The site on this type II toxin-antitoxin system HicA family toxin, from unclassified Idiomarina, poses a mixed chemical problem. Hydrophobic side chains on strands and helices lie among acids and lysines, so a binder must cover greasy surface while satisfying nearby charges and backbone groups.

Target: MSAKQKKLDKLLERPKTMKFKDVVSVLESVGFKVYGGGNHGKAYHPEYDVVIILADPHPKKDCKKYFINQVVNLLEELGIKEISQ

Starting antibody Fv: VH: QVQLVQSGAEVKKPGSSVKVSCKASGGTFSDYSISWVRQAPGQGLEWMGGIFPGLDTTNYAQKFQGRVTITADESTSTAYMELSSLRSEDTAVYYCARAIGLVRINFDSEPDYDDIWGQGTTVTVSS VL: QSALTQPASVSASPGQSITISCTGTSSDVGRLLFVSWYQQHPGKAPKLLIFDSSNRPSGVSHRFSGSKSGNTASLTISGLQAEDEADYYCASKLRKSAYVFGTGTKVTVL

This is the structural model for those sequences.
Amino acid sequence: MSAKQKKLDKLLERPKTMKFKDVVSVLESVGFKVYGGGNHGKAYHPEYDVVIILADPHPKKDCKKYFINQVVNLLEELGIKEISQ
Amino acid sequence: QVQLVQSGAEVKKPGSSVKVSCKASGGTFSDYSISWVRQAPGQGLEWMGGIFPGLDTTNYAQKFQGRVTITADESTSTAYMELSSLRSEDTAVYYCARAIGLVRINFDSEPDYDDIWGQGTTVTVSS
Amino acid sequence: QSALTQPASVSASPGQSITISCTGTSSDVGRLLFVSWYQQHPGKAPKLLIFDSSNRPSGVSHRFSGSKSGNTASLTISGLQAEDEADYYCASKLRKSAYVFGTGTKVTVL
Repeated sequence: MSAKQKKLDKLLERPKTMKFKDVVSVLESVGFKVYGGGNHGKAYHPEYDVVIILADPHPKKDCKKYFINQVVNLLEELGIKEISQ
Repeated sequence: QVQLVQSGAEVKKPGSSVKVSCKASGGTFSDYSISWVRQAPGQGLEWMGGIFPGLDTTNYAQKFQGRVTITADESTSTAYMELSSLRSEDTAVYYCARAIGLVRINFDSEPDYDDIWGQGTTVTVSS
Repeated sequence: QSALTQPASVSASPGQSITISCTGTSSDVGRLLFVSWYQQHPGKAPKLLIFDSSNRPSGVSHRFSGSKSGNTASLTISGLQAEDEADYYCASKLRKSAYVFGTGTKVTVL
């Protein structure tokens, strides 16, 4: 099992916190393209045509419960359980 | 404050085309999707398609595929919808909206939203 | 015809509660994603009441609530008031598909 797959599995468990940069890395590993300066401000999935605006992204901050839950809710709604690379 | 201002009403003949503009004022144009929604007299809302200008990506409802073209010009903060081969059933009010298809995830807070509609553009197709 | 079906009309007296359904029309529709509800008064652009199935924008009355299960979403209006007389539309992204509006529901306040 790859390091990328382990990180996705960790995120899907809905941890209390996770680094924002690690959440973005998971989004990229499942096919999102992430845009916005040096801090990630939006993500687009070309297969599903879904756009996420990642308001006030700061790559070194820990993601909190609301953010993690919303990301996981999205991944579960799309049926994403495995990395796409 | 953000506003979407659309071009004025149009009267067209069958077989022609119409191009409706939607100018955004305030806010950052490239960070949001713009959708086009129409409503024929006495009928429901109908999603036609949308564009995310920052990524220059478009998506169209199957019903309009081949007849609709949606574009955006970031330098003027304006989106356009062009509908070709007009028929009488294309008579409707056409809205642009910044609210549809956008998932906003806020760091450390509840999800947020955006609900901004243009004033609508009446297009009448008659001989 | 839309992939999302709503009842054509619902009526009730002031103070009552109503629930409007929004259902995928076939198994091919799949799960509803990012369900929103819009209110439209005659001659006006639609107004957002509910986003992401159950979230209420600021300024929208707590009398409006939403829920979703599988291919069905619901909007509940409690404490019905005269100004609630309007057309109501659900909208959803269908899985691997474009956005679609429901067929619309006319609410009449008796």

All structures and binding effects here are computed, not measured. Numbering is sequential along each chain. Each trial modifies the incumbent, the best design so far, and only improvements carry forward.

## Trial 1

Tryptophan, glutamine and tryptophan in place of heavy-chain Leu102, Ile105 and Ser109 are predicted to be strongly affinity-reducing. In the incumbent's CDR-H3, Leu102 touches target Val51, and Ile105 nestles among target Ile52, Phe67, Gln70 and Val71. Polar glutamine may suit that greasy patch poorly, but the variant's pose is too uncertain to assign blame.

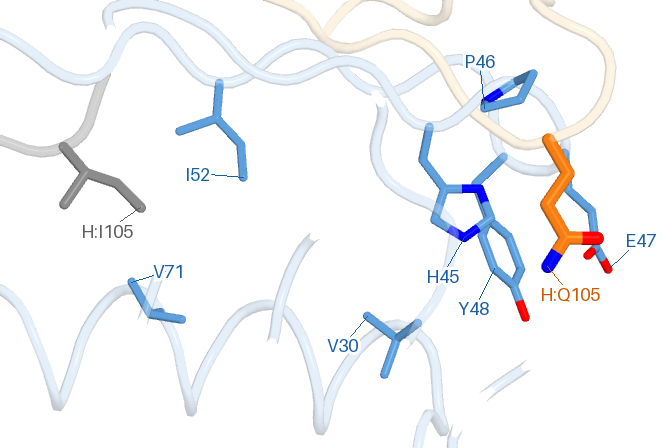
Glutamine (orange) in place of heavy-chain Ile105 (gray), overlaid on the earlier pose, with target residues including Ile52 and Val71 (blue). These views use one predicted model apiece and draw its polar contacts as dashes; only those that persist from model to model count as bonds in the text.

## Trial 2

With isoleucine in place of heavy-chain Leu55 and tyrosine in place of light-chain Phe34, predicted binding parallels the incumbent's. Isoleucine, in CDR-H2, keeps target Tyr35 and Tyr44 and adds Lys42. Tyrosine, in CDR-L1, trades target Val50 for Glu77. Both changes conserve side-chain character.

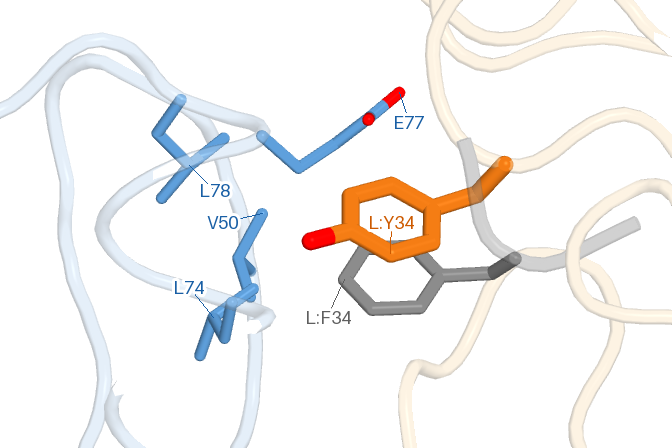
Tyrosine in place of light-chain Phe34, with target Val50, Leu74 and Glu77.

## Trial 3

Glutamate in place of heavy-chain Asp108 and phenylalanine in place of light-chain Leu33 are expected to leave binding about as tight. Glutamate reaches target Lys61, and the ring adds target Tyr48 and Leu78. A lost salt bridge to target Glu47 may offset these gains.

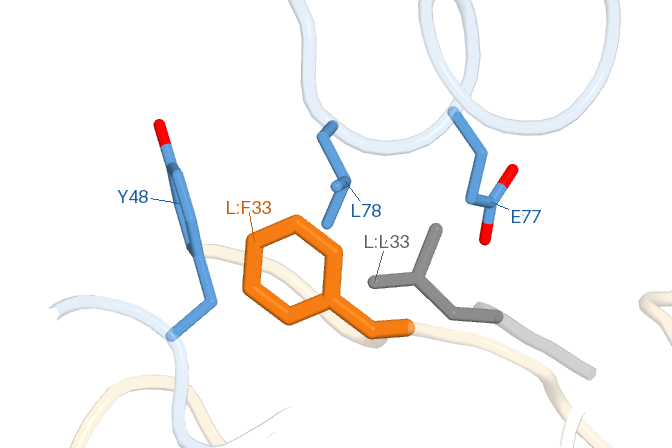
Phenylalanine in place of light-chain Leu33, with target Tyr48, Glu77 and Leu78.

## Trial 4

With arginine in place of heavy-chain Leu102 and phenylalanine in place of light-chain Leu33, computed affinity is maintained. Arginine exchanges packing against target Val51 for a salt bridge to Asp49, while phenylalanine adds target Leu78. The bridge to target Glu47 again disappears.

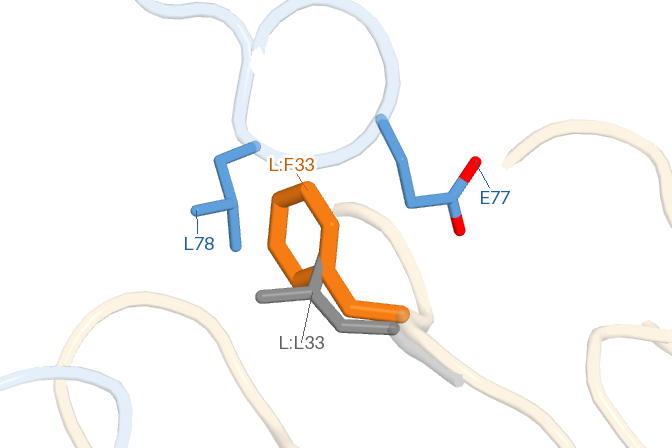
Phenylalanine in place of light-chain Leu33, overlaid in the new pose, with target Glu77 and Leu78.

## Trial 5

Valine, asparagine and isoleucine in place of heavy-chain Leu55, Asp108 and Ser109: predicted to be on par with the incumbent. Valine still covers target Tyr35 and Tyr44. The other two positions only graze target Tyr66 beforehand, so probably have little to lose.

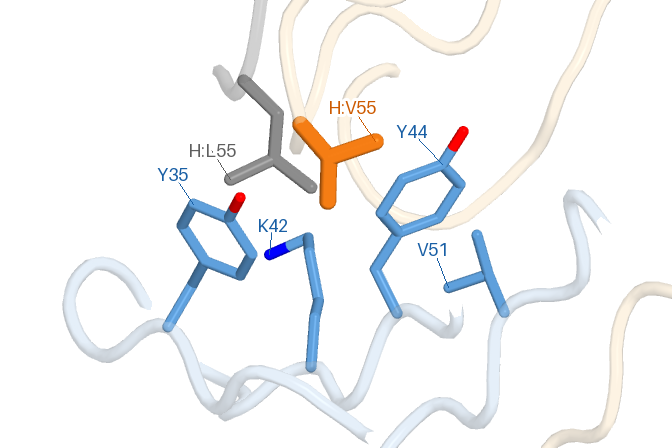
Valine in place of heavy-chain Leu55, with target Tyr35, Lys42 and Tyr44.

## Trial 6

Phenylalanine and valine in place of heavy-chain Leu102 and Arg104 are a predicted gain for binding, and both carry forward. The ring lies against target Tyr44 and Asp49 instead of Val51, which heavy-chain Leu55 now covers. Valine keeps target Ile53, and its branched shape may favor this stretch's strand-like pairing with the target. Neither change is isolated.

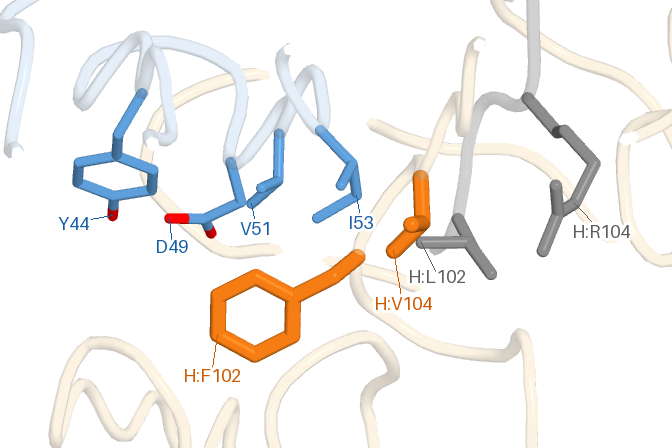
Phenylalanine and valine in place of heavy-chain Leu102 and Arg104, overlaid in the new pose, with target Tyr44, Asp49 and Ile53.

## Trial 7

Valine, aspartate and arginine in place of heavy-chain Thr57, Asn106 and Phe107 are modelled as affinity-neutral. The first two retain target Tyr44 and Ile53, respectively. Arginine preserves the backbone hydrogen bond to target Ile53 and packing against Ala55 and Phe67, suggesting that a ring is dispensable here.

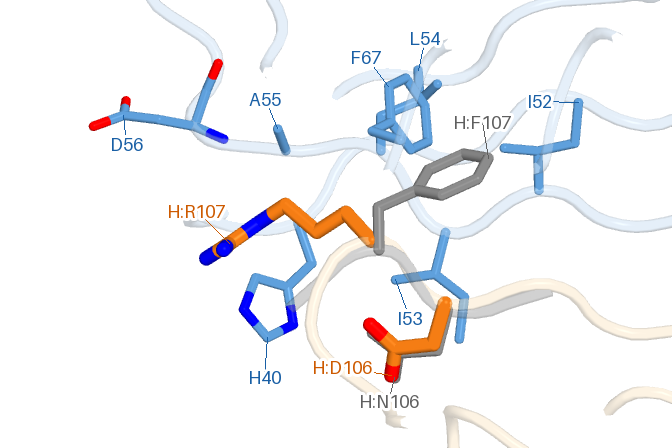
Aspartate and arginine in place of heavy-chain Asn106 and Phe107, with target Ile53, Ala55 and Phe67.

## Trial 8

With methionine and serine in place of heavy-chain Ser30 and Asp108, and tryptophan in place of light-chain Leu33, predicted binding underperforms the incumbent's. Methionine remains peripheral, and serine trades target Ala55 for His40. Tryptophan covers more surface, but light-chain Phe34 loses its backbone hydrogen bond to target Glu77, possibly through crowding.

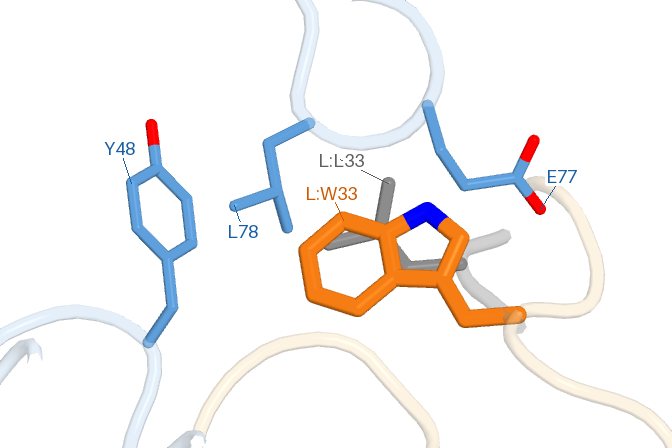
Tryptophan in place of light-chain Leu33, with target Tyr48, Glu77 and Leu78.

## Trial 9

Serine, aspartate and arginine in place of heavy-chain Phe107, Ser109 and Tyr113 are expected to tighten binding, and all carry forward. Serine adds hydrogen bonds to the target backbone at Ile53 and Ala55, so a small hydroxyl plausibly satisfies groups that a phenyl ring cannot. Aspartate's backbone bonds to target Gln70, while arginine finds no lasting partner.

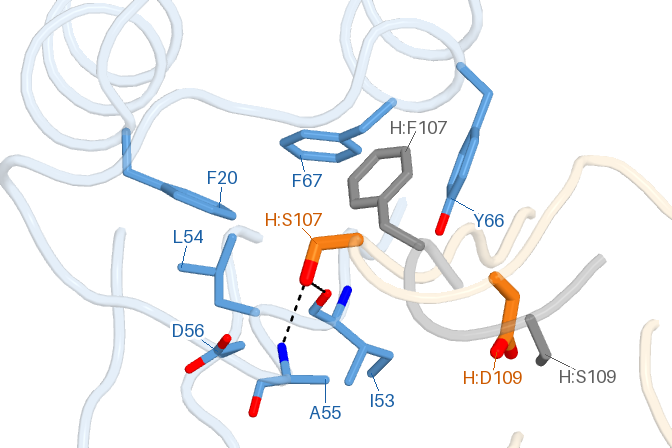
Serine and aspartate in place of heavy-chain Phe107 and Ser109, with target Ile53, Ala55 and Tyr66.

## Trial 10

With valine, aspartate and lysine in place of heavy-chain Thr57, Asn106 and Asp109, predicted affinity increases, giving a new incumbent. All three keep their contacts, but neighboring heavy-chain Asp108 gains a salt bridge to target Lys61. The benefit may be indirect, with rearranged charges repositioning the loop.

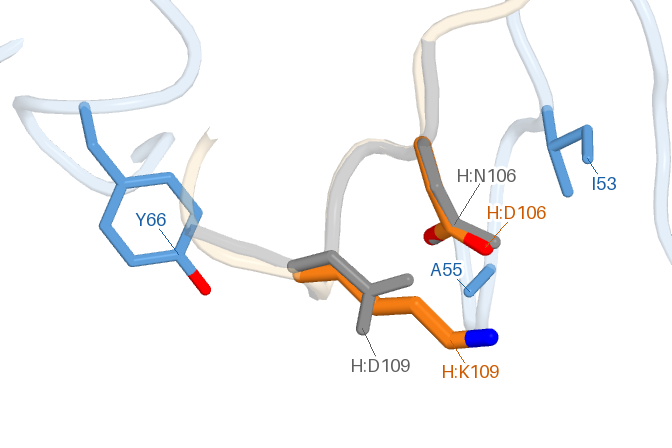
Aspartate and lysine in place of heavy-chain Asn106 and Asp109, with target Ile53, Ala55 and Tyr66.

## Trial 11

Arginine in place of heavy-chain Phe102, with tryptophan and isoleucine in place of light-chain Lys93 and Arg95: predicted to be a far poorer binder. The new arginine pairs with target Asp49, but CDR-L3 surrenders salt bridges to target Asp49 and Glu47. This acidic patch apparently prefers the light-chain cations.

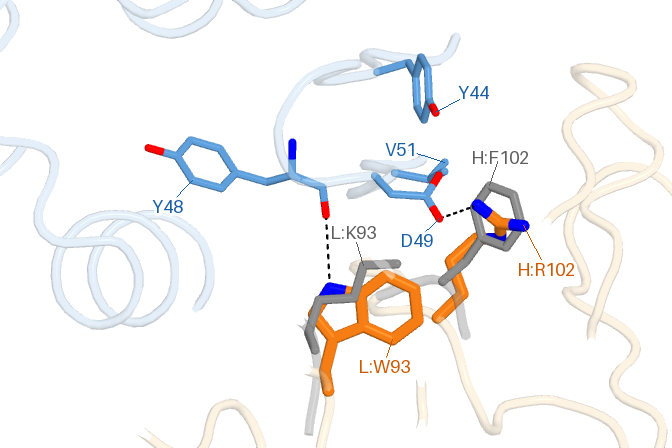
Tryptophan in place of light-chain Lys93 and arginine in place of heavy-chain Phe102, with target Tyr48 and Asp49.

## Trial 12

Phenylalanine, serine and proline in place of heavy-chain Ser107, Lys109 and Glu110 are a computed loss for binding. The ring packs more widely but forfeits the hydroxyl's hydrogen bonds. The new serine keeps target Gln70, proline only brushes target Tyr66, and heavy-chain Asp108 loses its bridges to target Lys61 and Lys64.

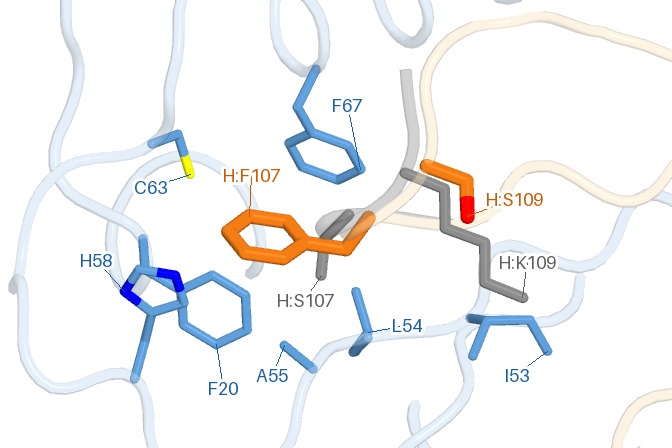
Phenylalanine and serine in place of heavy-chain Ser107 and Lys109, with target Phe20, Ile53 and Phe67.

## Trial 13

Tyrosine in place of heavy-chain Asn59, with serine and tryptophan in place of light-chain Leu33 and Arg95, is predicted to be strongly affinity-reducing. These changes respectively remove a hydrogen bond to target Asp49, packing against Tyr48 and a salt bridge to Glu47. Losses concentrated on one short stretch may compound.

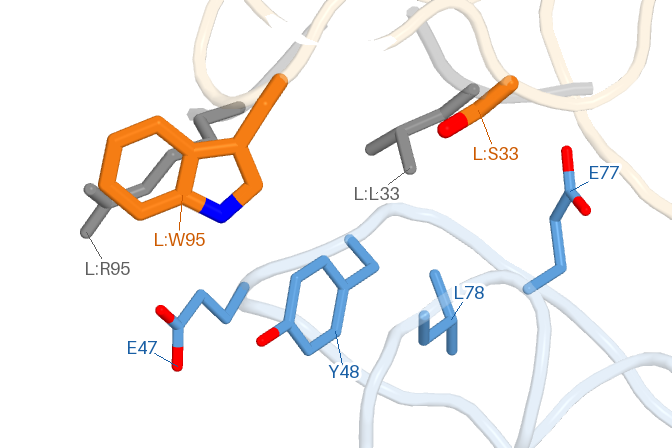
Serine and tryptophan in place of light-chain Leu33 and Arg95, with target Glu47, Tyr48 and Glu77.

## Trial 14

With phenylalanine and proline in place of heavy-chain Ser107 and Glu110, modelled binding underperforms the incumbent's. Heavy-chain Lys109 stays and proline holds target Tyr66, yet the hydroxyl's bonds and the bridges to target Lys61 and Lys64 vanish again. Those polar losses are a plausible cause, though either change could contribute.

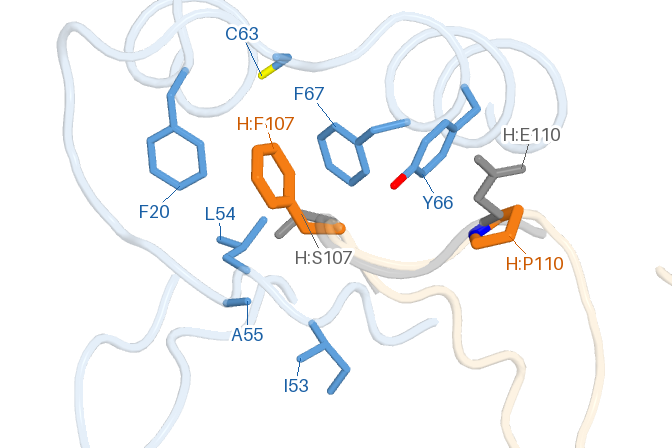
Phenylalanine and proline in place of heavy-chain Ser107 and Glu110, with target Ile53, Tyr66 and Phe67.

## Trial 15

Valine and phenylalanine in place of heavy-chain Leu55 and Ser107, with asparagine in place of light-chain Phe34, are expected to leave binding far looser. Valine loses target Tyr44 and Val51, and phenylalanine lacks even the backbone bond to target Ile53. Asparagine abandons target Val50, Leu74 and Leu78, probably being too small and polar for them.

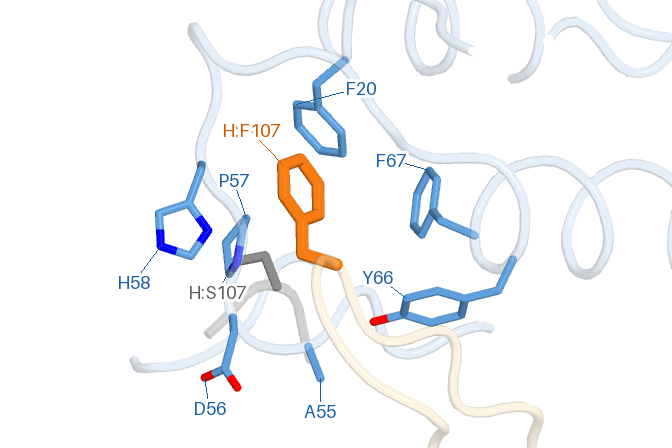
Phenylalanine in place of heavy-chain Ser107, overlaid in the new pose, with target Phe20, Ala55 and Phe67.

## Trial 16

With asparagine and arginine in place of heavy-chain Asp31 and Ile105, predicted affinity decreases. CDR-H1's salt bridge to target Lys42 becomes a hydrogen bond. Arginine loses the hydrophobic packing and the backbone pairing with target Val51 and Ile53. Like the earlier glutamine, it may be too polar here.

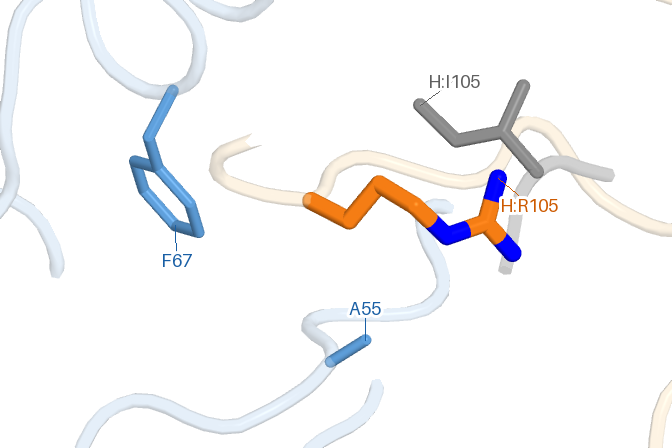
Arginine in place of heavy-chain Ile105, overlaid in the new pose, with target Ala55 and Phe67.

## Trial 17

Asparagine and leucine in place of heavy-chain Thr28 and Pro111, with lysine in place of light-chain Leu94: predicted to match the incumbent. Asparagine and lysine are peripheral. Leucine keeps target Gln70 but loses Tyr66, and the bridge to target Lys61 lapses without evident cost.

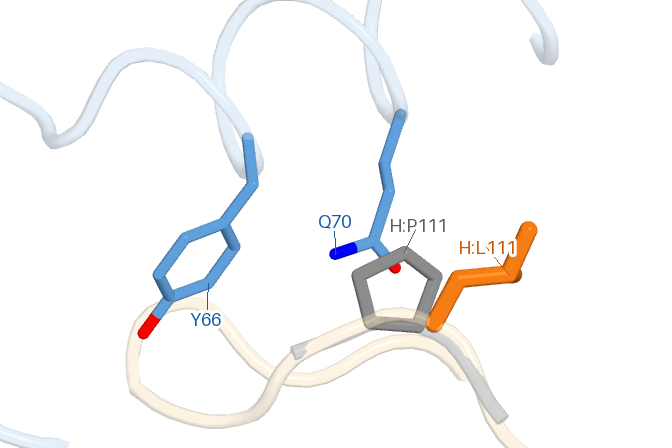
Leucine in place of heavy-chain Pro111, with target Tyr66 and Gln70.

## What the predictions favor

The best design comes from trial 10, includes the changes of trials 6 and 9, and is predicted to bind far better than the start.

Final design: VH: QVQLVQSGAEVKKPGSSVKVSCKASGGTFSDYSISWVRQAPGQGLEWMGGIFPGLDVTNYAQKFQGRVTITADESTSTAYMELSSLRSEDTAVYYCARAIGFVVIDSDKEPDRDDIWGQGTTVTVSS VL: QSALTQPASVSASPGQSITISCTGTSSDVGRLLFVSWYQQHPGKAPKLLIFDSSNRPSGVSHRFSGSKSGNTASLTISGLQAEDEADYYCASKLRKSAYVFGTGTKVTVL

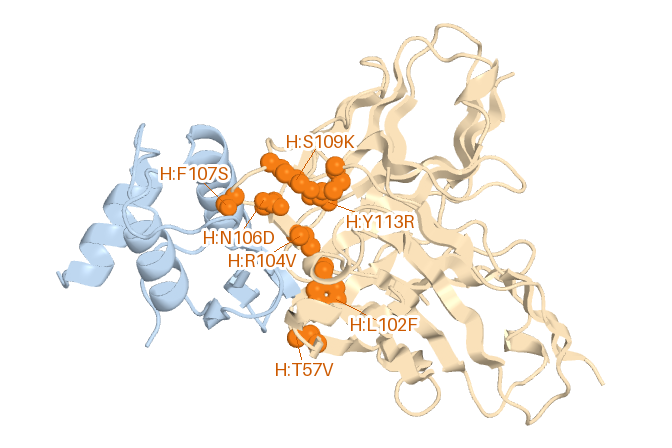
The final complex, with target pale blue, binder pale orange and side chains that differ from the start as orange spheres.

The predictions favor a CDR-H3 whose backbone pairs with the target's strand through heavy-chain Val103, Ile105 and Ser107. On the heavy chain, they favor an aromatic at 102, branched hydrophobes at 103 to 105, a small hydroxyl at 107 and an aliphatic residue at 55. Heavy-chain Asp31 and Asp108 supply acids for the target's lysines, and heavy-chain Asn59 donates a hydrogen bond to target Asp49.

On the light chain, they favor an aromatic at 34 over target Leu74, and cations at 93 and 95 facing target Asp49 and Glu47.

Because the changes come in groups, each preference is an inference. The predictions argue against polar side chains at heavy-chain 105, stripping CDR-L3's positive charges, and trading hydrogen bonds or salt bridges for bulk.